# An antibody Fv against a Roadblock/LC7 domain protein

The target was a Roadblock/LC7 domain containing protein from Trichomonas vaginalis.

Target sequence: MSDIDAVLKNFGAQPGVIGSMVLKLNGQTVKSTFSDQETLKYAGLITEFVRKAKSSLENTLVSSPLNVIRIRSHKNEIIITPDNDYLLVVVQDASASP

Starting Fv, numbered sequentially along each chain: VH: EVQLVQSGAEVKKPGESLKISCKGSGYNITDYVIGWVRQMPGKGLEWMGIILPSVPGKRYSPSFQGQVTISADKSISTAYLQWSSLKASDTAMYYCARRNDKINQFDFWGQGTLVTVSS VL: DIVMTQSPDSLAVSLGERATINCKSSQSVYEDYNGRNQLAWYQQKPGQPPKLLIYWADTRASGVPDRFSGSGSGTDFTLTISSLQAEDVAVYYCQQKGVPSNTFGQGTKVEIK

In silico complex, binder last:
């Protein structure tokens, strides 16, 4: 728990970061810097997305494990880093990253 | 005007099931997180969990995970708190409350539902 | 999970005098990314549901009289009623907003001396 808090604090200090969260693959939220509404909305969507992405990679002949998902829109970038049973999710301003 | 109206008081026996309701009006319930709070007789407030009716997600306090089910029916603007098997220790007042997303705090509360579970 | 501890458990104050309630969290409730303390105060009068008084540690909710004020940062917070009125007899709860859970303090009962 304290290691997760330290990781989230470190990301909050980086320029352009809007917020972050740590999720379990089952959809449970471990920590979040977002409002309750945003956290509930994104936790379900992100965990379903990751589950599908992992399944898709397994169904191709690519044998590499999923390391990171980066989703970039006009306004924001969402970076999802799986780690065992956890997902580290960072949302940042698209202009803060090349 | 915003109102949360809860179902009436319940008197139950241990082992029985129960589903209590919280109907919102004066706003779109699907746009707001609804929370449930327990207050045991003579005790303080305990946060039980939250739901956003427009999405599948919900979150429980660790103390209540597996003890109750929170659900919603957005078509009738109603959130629910539900037990499959009541215990005498479930005797309490139960409040629903709406969370204001801007300040992330409960700004409107229901009147409460008293649940009494006794042999 | 974060434990919220209020002091005192009960408080008797003369009408028109100052009432001071303290709340201590086991961990900081300050959020670096938005610069906010996620700490609220709720009032519960006998037989009524709770009512939001203060959010972000120091900001009064709409319709709350000026005699209520909040202060503090990090782990130590205070609710002050500058001039106690008869209608202020209630139990007061601090609450931290966090994930995975929100936690309330145990409550402080305020009575007229």

All structures, and all judgments of whether a change strengthened, weakened or preserved binding, came from computation rather than measurement.

## CDR-L1 and the loops facing the target helix

The first variant carried VL N37I, at a CDR-L1 asparagine that had no consistent contact with the target. Computed binding was essentially unchanged, and the starting design remained the reference, the best design so far on which each variant was built. The isoleucine found no partner either, which probably explained its indifference, although a few packing contacts shifted elsewhere.

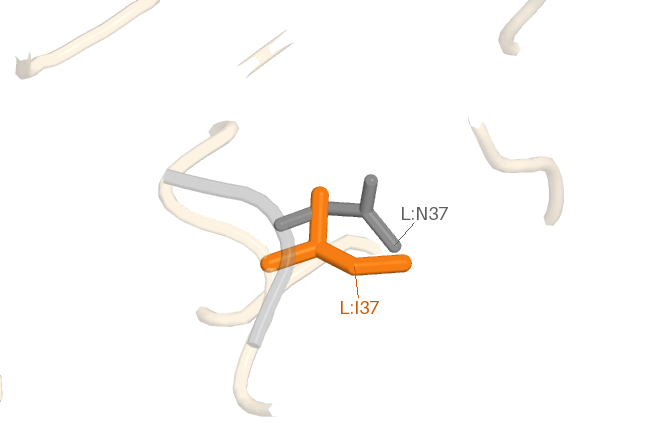
VL N37I, with the old side chain in gray and the new in orange; target residues, blue in the close-ups, are here too distant to be drawn. Only one of the repeated predictions is pictured each time, with dashes for its possible hydrogen bonds; only those that persist from model to model count as bonds in the text.

The replacement VH D101P altered a CDR-H3 aspartate that hydrogen-bonded to target Ser35 and rested against target Gln37. The modelled interface deteriorated, and the Fv could not be placed reliably on the target. Proline restricts the backbone and lacks an amide hydrogen, so it may have distorted the loop.

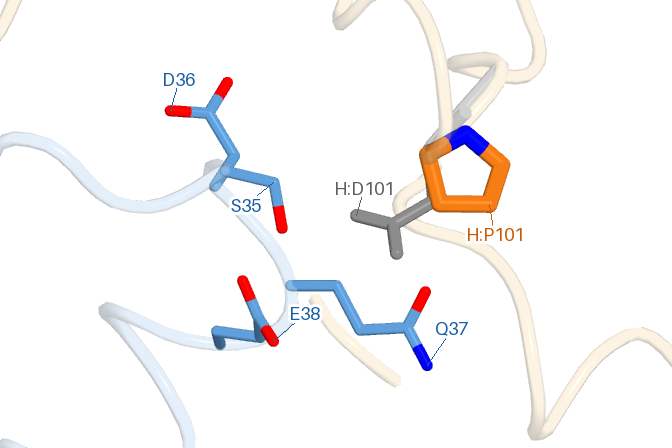
VH D101P beside target Ser35, Asp36, Gln37 and Glu38.

Two CDR-H2 replacements came together, VH I50V and V55K. VH Ile50 had lain against target Asp36 and Leu40, and VH Val55 against target Lys41. The predicted loss was large and left no trustworthy model of the complex. Shortening the isoleucine may have loosened the packing, and the new lysine may have repelled target Lys41, but the two effects could not be separated.

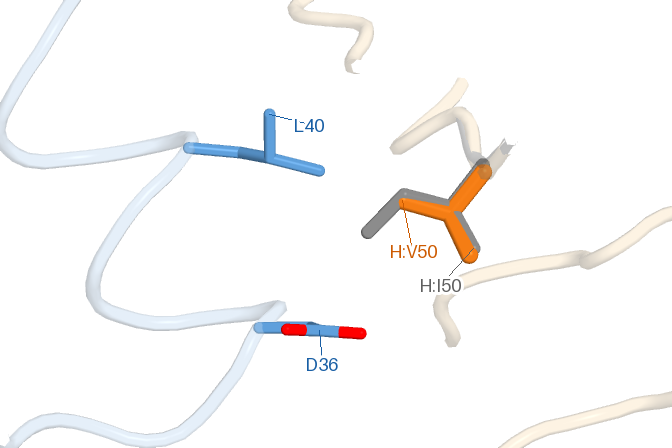
VH I50V with target Asp36 and Leu40.

VH N104H was paired with VL D32E. The asparagine, in CDR-H3, had formed a hydrogen bond to the backbone of target Asp36, while the aspartate, in CDR-L1, had touched target Lys9. Computed binding went down sharply, and no dependable binding geometry emerged. Both replacements enlarged a contacting side chain, so either might have disturbed a close fit.

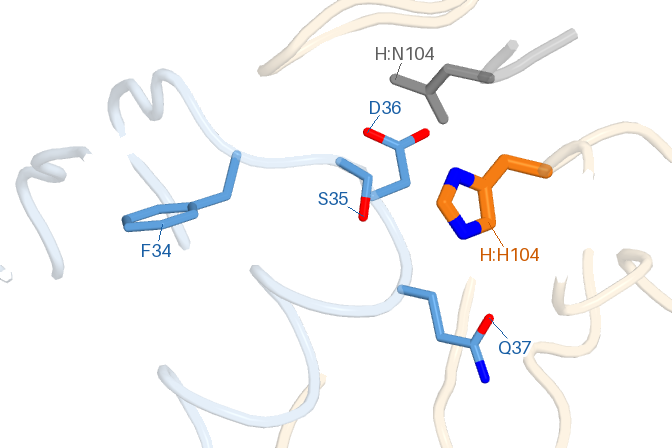
VH N104H near target Phe34, Ser35, Asp36 and Gln37.

## The VL loops and the flank of the VH surface

In CDR-L3, VL K97N replaced a lysine that formed a salt bridge with target Asp36. The change was computed to be about neutral and was not kept. The asparagine made no lasting contact, while VL Tyr33 reached target Leu8 and VL Val99 exchanged target Thr29 and Lys31 for Thr39. The bridge was perhaps dispensable because VH Arg59 and VH Arg99 also paired with that carboxylate.

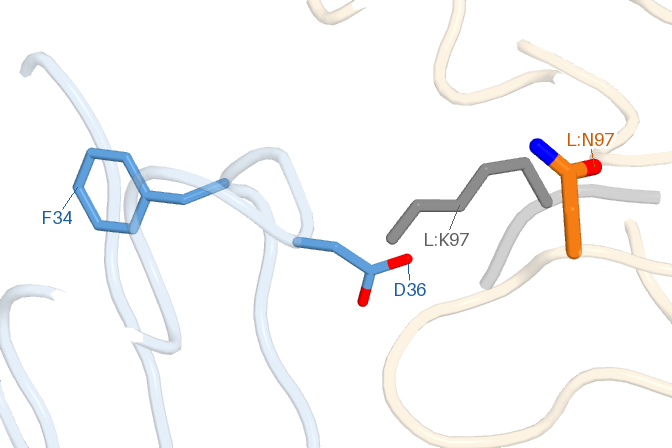
VL K97N with target Phe34 and Asp36.

The next variant combined VH L52I in CDR-H2 with VL Y33W in CDR-L1. The leucine had packed against target Gln37, Leu40 and Lys41, and the tyrosine against target Thr33. The modelled interface deteriorated severely, leaving the position of the Fv uncertain. Both replacements conserved chemical character but changed shape, and either the relocated branch or the larger ring could have spoiled the fit.

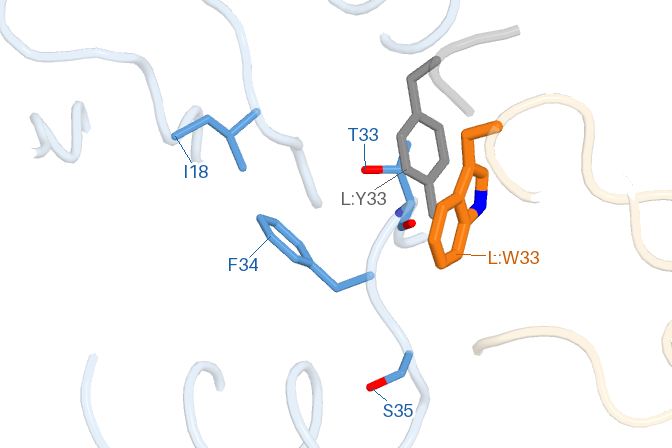
VL Y33W among target Ile18, Thr33, Phe34 and Ser35.

VH N28T and VL E31R changed a CDR-H1 asparagine without a regular partner and a CDR-L1 glutamate that only grazed target Thr33. There was no clear predicted gain or loss, so the reference stood. Neither new residue engaged the target, which probably explained why even a charge reversal was tolerated. Among the shifts elsewhere, VL Val99 gained a backbone hydrogen bond with target Ser32, and VH Asp101 approached the like charge of target Glu38.

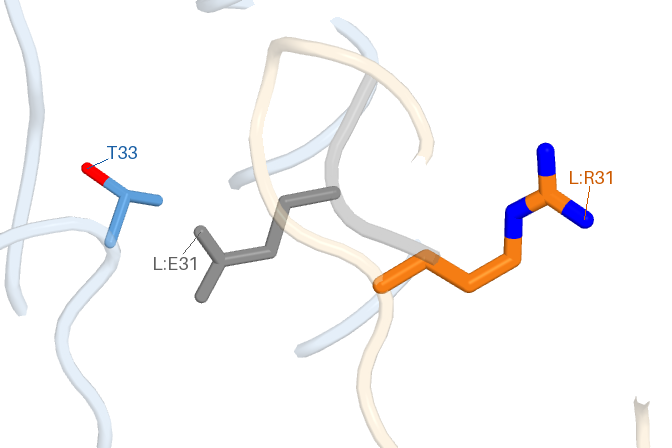
VL E31R next to target Thr33.

VH I51V shortened a CDR-H2 residue in marginal contact with target Leu40. Computed binding stayed level, and the replacement was not carried forward. Valine brushed the same leucine, on which VH Val55 now also packed. The missing methyl group had apparently contributed little.

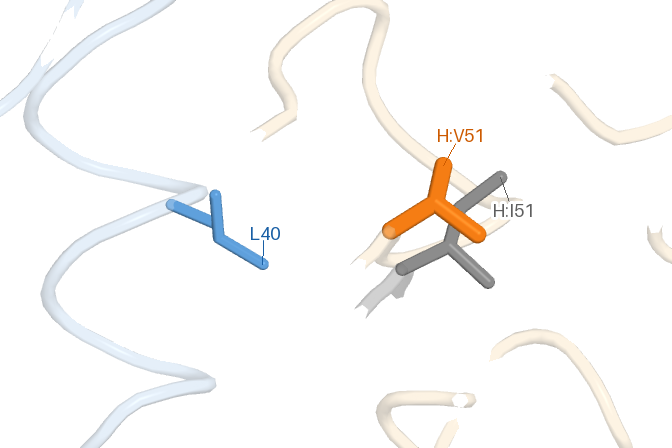
VH I51V with target Leu40.

## CDR-H3 and target Asp36

Within CDR-H3, VH R99H was combined with VH D101T. The arginine had packed against target Asp36 and formed a salt bridge with it; the aspartate had bonded to target Ser35 and touched Gln37. The modelled interface held steady, and the reference was retained. VH His99 hydrogen-bonded to target Asp36 and still lay against it, while VH Thr101 kept the packing on target Gln37 but lost the bond to Ser35. In this pairing, a hydrogen bond seemed an adequate substitute for the salt bridge.

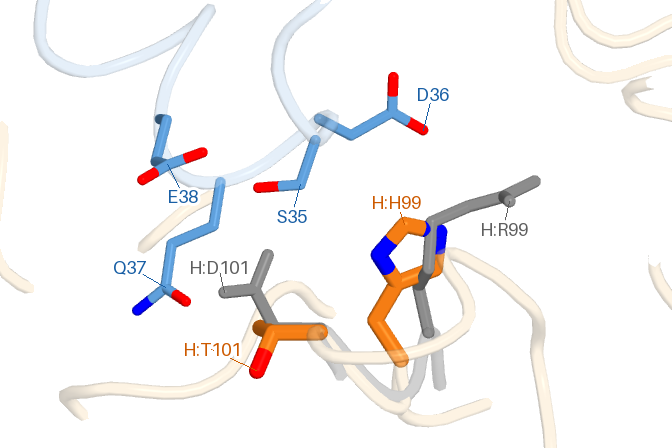
VH R99H and D101T facing target Ser35, Asp36, Gln37 and Glu38.

VH R99N changed the same arginine, this time together with VH V33F, at a CDR-H1 valine seated against target Asp36, Gln37 and Leu40. The pair was computed to be strongly unfavorable and gave no reliable complex. A phenyl ring may have been too bulky for the valine's site, or asparagine too short to reach target Asp36; neither was tested alone.

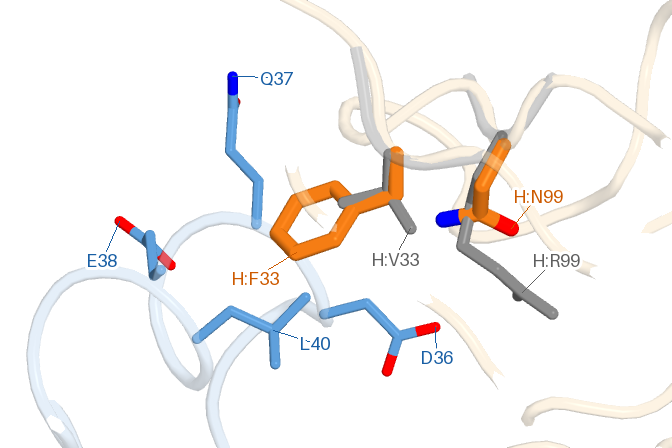
VH V33F and R99N, laid onto the reference pose, with target Asp36, Gln37, Glu38 and Leu40.

VH N104H was then made by itself, replacing the asparagine that bonded to the backbone of target Asp36. A large predicted loss followed, with no well-defined placement of the Fv. Histidine was thus sufficient to account for the earlier result with VL D32E, whose own effect remained unknown. A hydrogen bond to backbone allows little latitude in distance or angle, and the ring probably could not reproduce the geometry of the smaller amide.

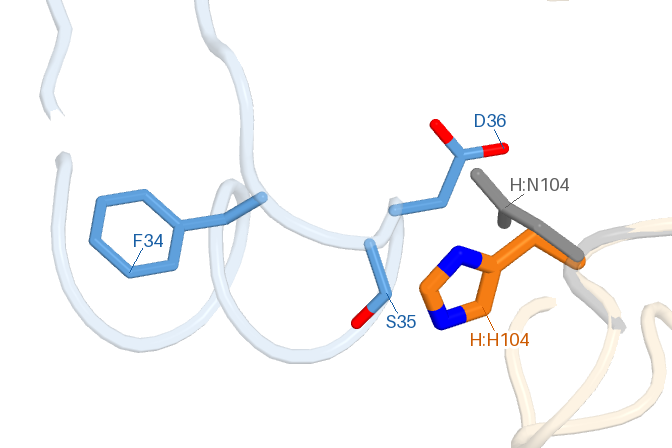
VH N104H, laid onto the reference pose, with target Phe34, Ser35 and Asp36.

Another variant joined VH R99Q, at the arginine bridging to target Asp36, with VL Y30H, at a CDR-L1 tyrosine that had no persistent contact. The modelled interface improved, and this variant became the reference. VH Gln99 packed against target Asp36 and hydrogen-bonded to it, and VL His30 settled on target Thr33, while VH Val33 lost touch with target Leu40. Glutamine plausibly preserved the polar contact as histidine added a new one, but neither could be credited alone.

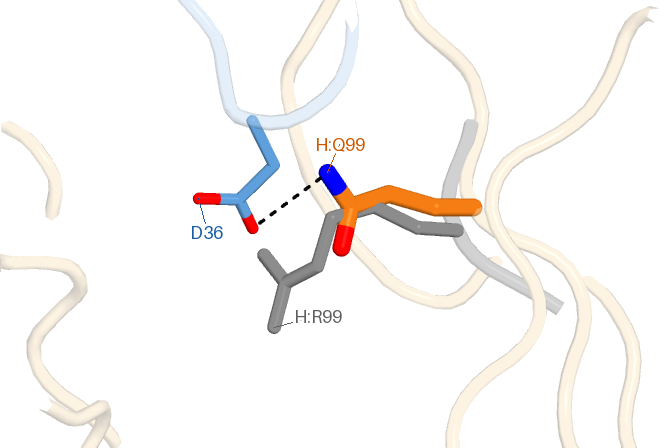
VH R99Q with target Asp36.

## CDR-H2 and the VL contacts along the target strand

VH R59Y in CDR-H2 was accompanied by VL P100Q in CDR-L3. The arginine had formed a salt bridge with target Asp36, and the proline had lightly touched target Thr29 and Val30. Computed binding went down. VH Tyr59 only skimmed target Thr29 and Leu40, and VL Gln100 scarcely reached target Thr29. Loss of the bridge was a likely cause, especially with VH position 99 now uncharged, although removing the proline may also have loosened its loop.

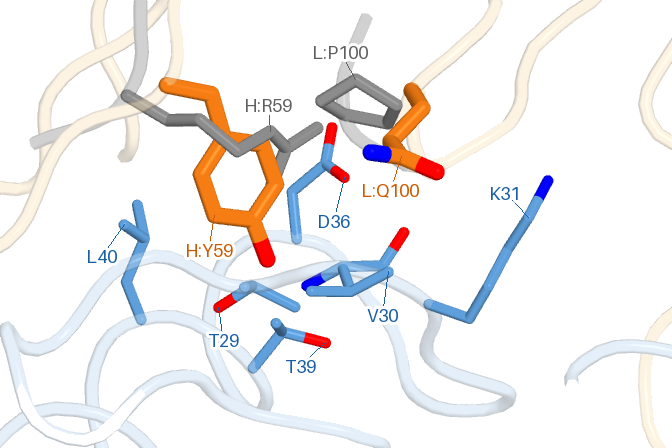
VH R59Y and VL P100Q with target Thr29, Val30, Lys31, Asp36, Thr39 and Leu40.

VH K58S replaced the neighboring CDR-H2 lysine, which lay at the fringe of target Leu40. The predicted effect was negligible, and the lysine was retained. Serine was equally peripheral, and VH Val33 regained its contact with target Leu40. The positive charge here apparently mattered little, having no acidic partner on the target.

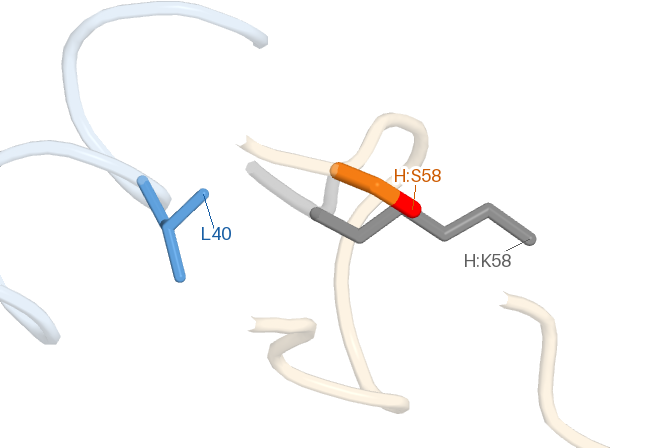
VH K58S near target Leu40.

VL G98D introduced a side chain at a CDR-L3 glycine that had made no stable contact. The result was a predicted gain, and the variant became the new reference. VL Asp98 formed a salt bridge with target Lys31. VL Tyr33 also gained a hydrogen bond to the backbone of target Leu8 and packing against Phe11 and Gly12, while VL Val99 left target Thr29. The charge pair probably anchored this side of the interface and may have helped to seat the tyrosine.

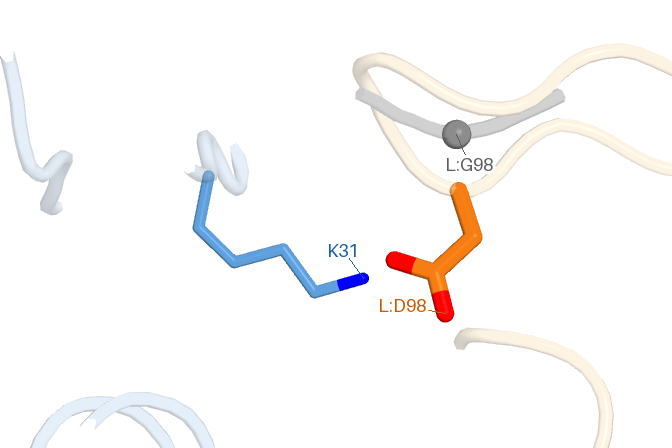
VL G98D with target Lys31.

VH I50A changed the CDR-H2 isoleucine lying against target Asp36 and Leu40. The replacement was computed to be unfavorable. Alanine no longer reached the target, and although some contacts formed elsewhere, VL Tyr33 lost those with target Leu8, Phe11 and Gly12. The bulk of isoleucine seemed to support the seating of the whole Fv, in keeping with the earlier predicted loss for the pair containing VH I50V.

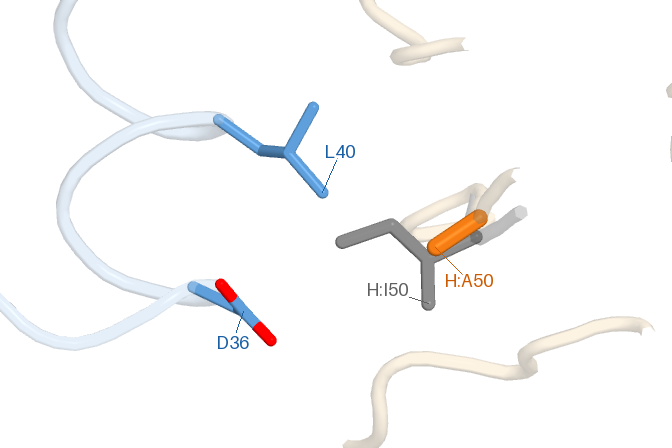
VH I50A with target Asp36 and Leu40.

VL H30Y and D98G restored two starting residues, replacing the histidine on target Thr33 and the aspartate paired with target Lys31. Computed binding went down steeply. Neither restored residue held a contact; VL Tyr33 also lost its packing on target Phe11 and Ser20, and VL Val99 its backbone hydrogen bond with target Ser32. Because VH Gln99 was still present, the result suggested that the two VL positions together supplied much of the accumulated predicted gain.

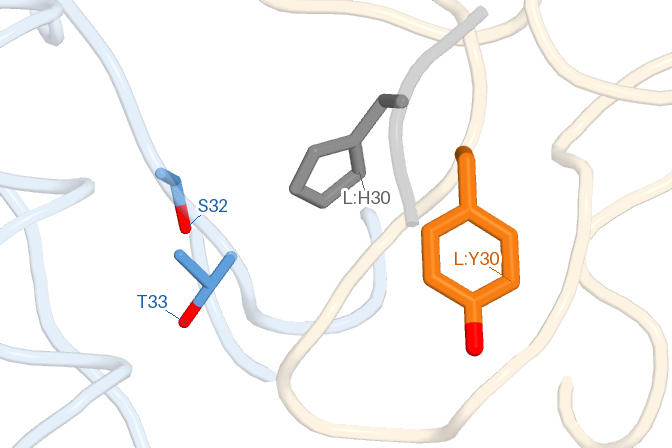
VL H30Y beside target Ser32 and Thr33.

## The interface as a whole

The best design carried VH R99Q, VL Y30H and VL G98D. It showed a large predicted gain over the start, with an interface modelled at moderate confidence.

Final Fv: VH: EVQLVQSGAEVKKPGESLKISCKGSGYNITDYVIGWVRQMPGKGLEWMGIILPSVPGKRYSPSFQGQVTISADKSISTAYLQWSSLKASDTAMYYCARQNDKINQFDFWGQGTLVTVSS VL: DIVMTQSPDSLAVSLGERATINCKSSQSVHEDYNGRNQLAWYQQKPGQPPKLLIYWADTRASGVPDRFSGSGSGTDFTLTISSLQAEDVAVYYCQQKDVPSNTFGQGTKVEIK

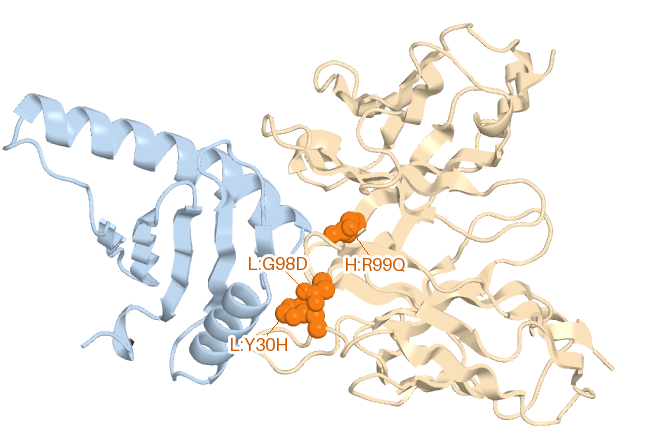
The final complex, with the target in pale blue, the Fv in pale orange and the side chains that differ from the start as orange spheres.

The predictions favored a binder that surrounded target Asp36 with polar partners: a positive charge from VH Arg59, a hydrogen-bond donor at VH position 99, and the compact amide of VH Asn104 directed at the backbone. Not every partner needed a charge, since glutamine or histidine could serve at VH position 99 in the pairs tried, and VL Lys97 was dispensable in the starting design. Alongside these, the aliphatic VH Val33, Ile50, Leu52 and Val55 covered the target helix from Asp36 to Lys41.

On the VL side, the models favored an acidic residue at position 98 opposite target Lys31, accompanied by VL His30 on target Thr33 and the backbone of VL Val99 bonded to target Ser32. VL Tyr33 lay against target Phe11, Gly12 and Val17 through Ser20, with hydrogen bonds to Ser20 and the backbone of Leu8.

The predictions argued against proline at VH position 101, histidine at VH position 104 and alanine at VH position 50. With less certainty, because the replacements came in pairs, they also discouraged larger side chains at position 33 of either chain, reshaping VH Leu52, placing a positive charge beside target Lys41, and giving up the salt bridge from VH Arg59.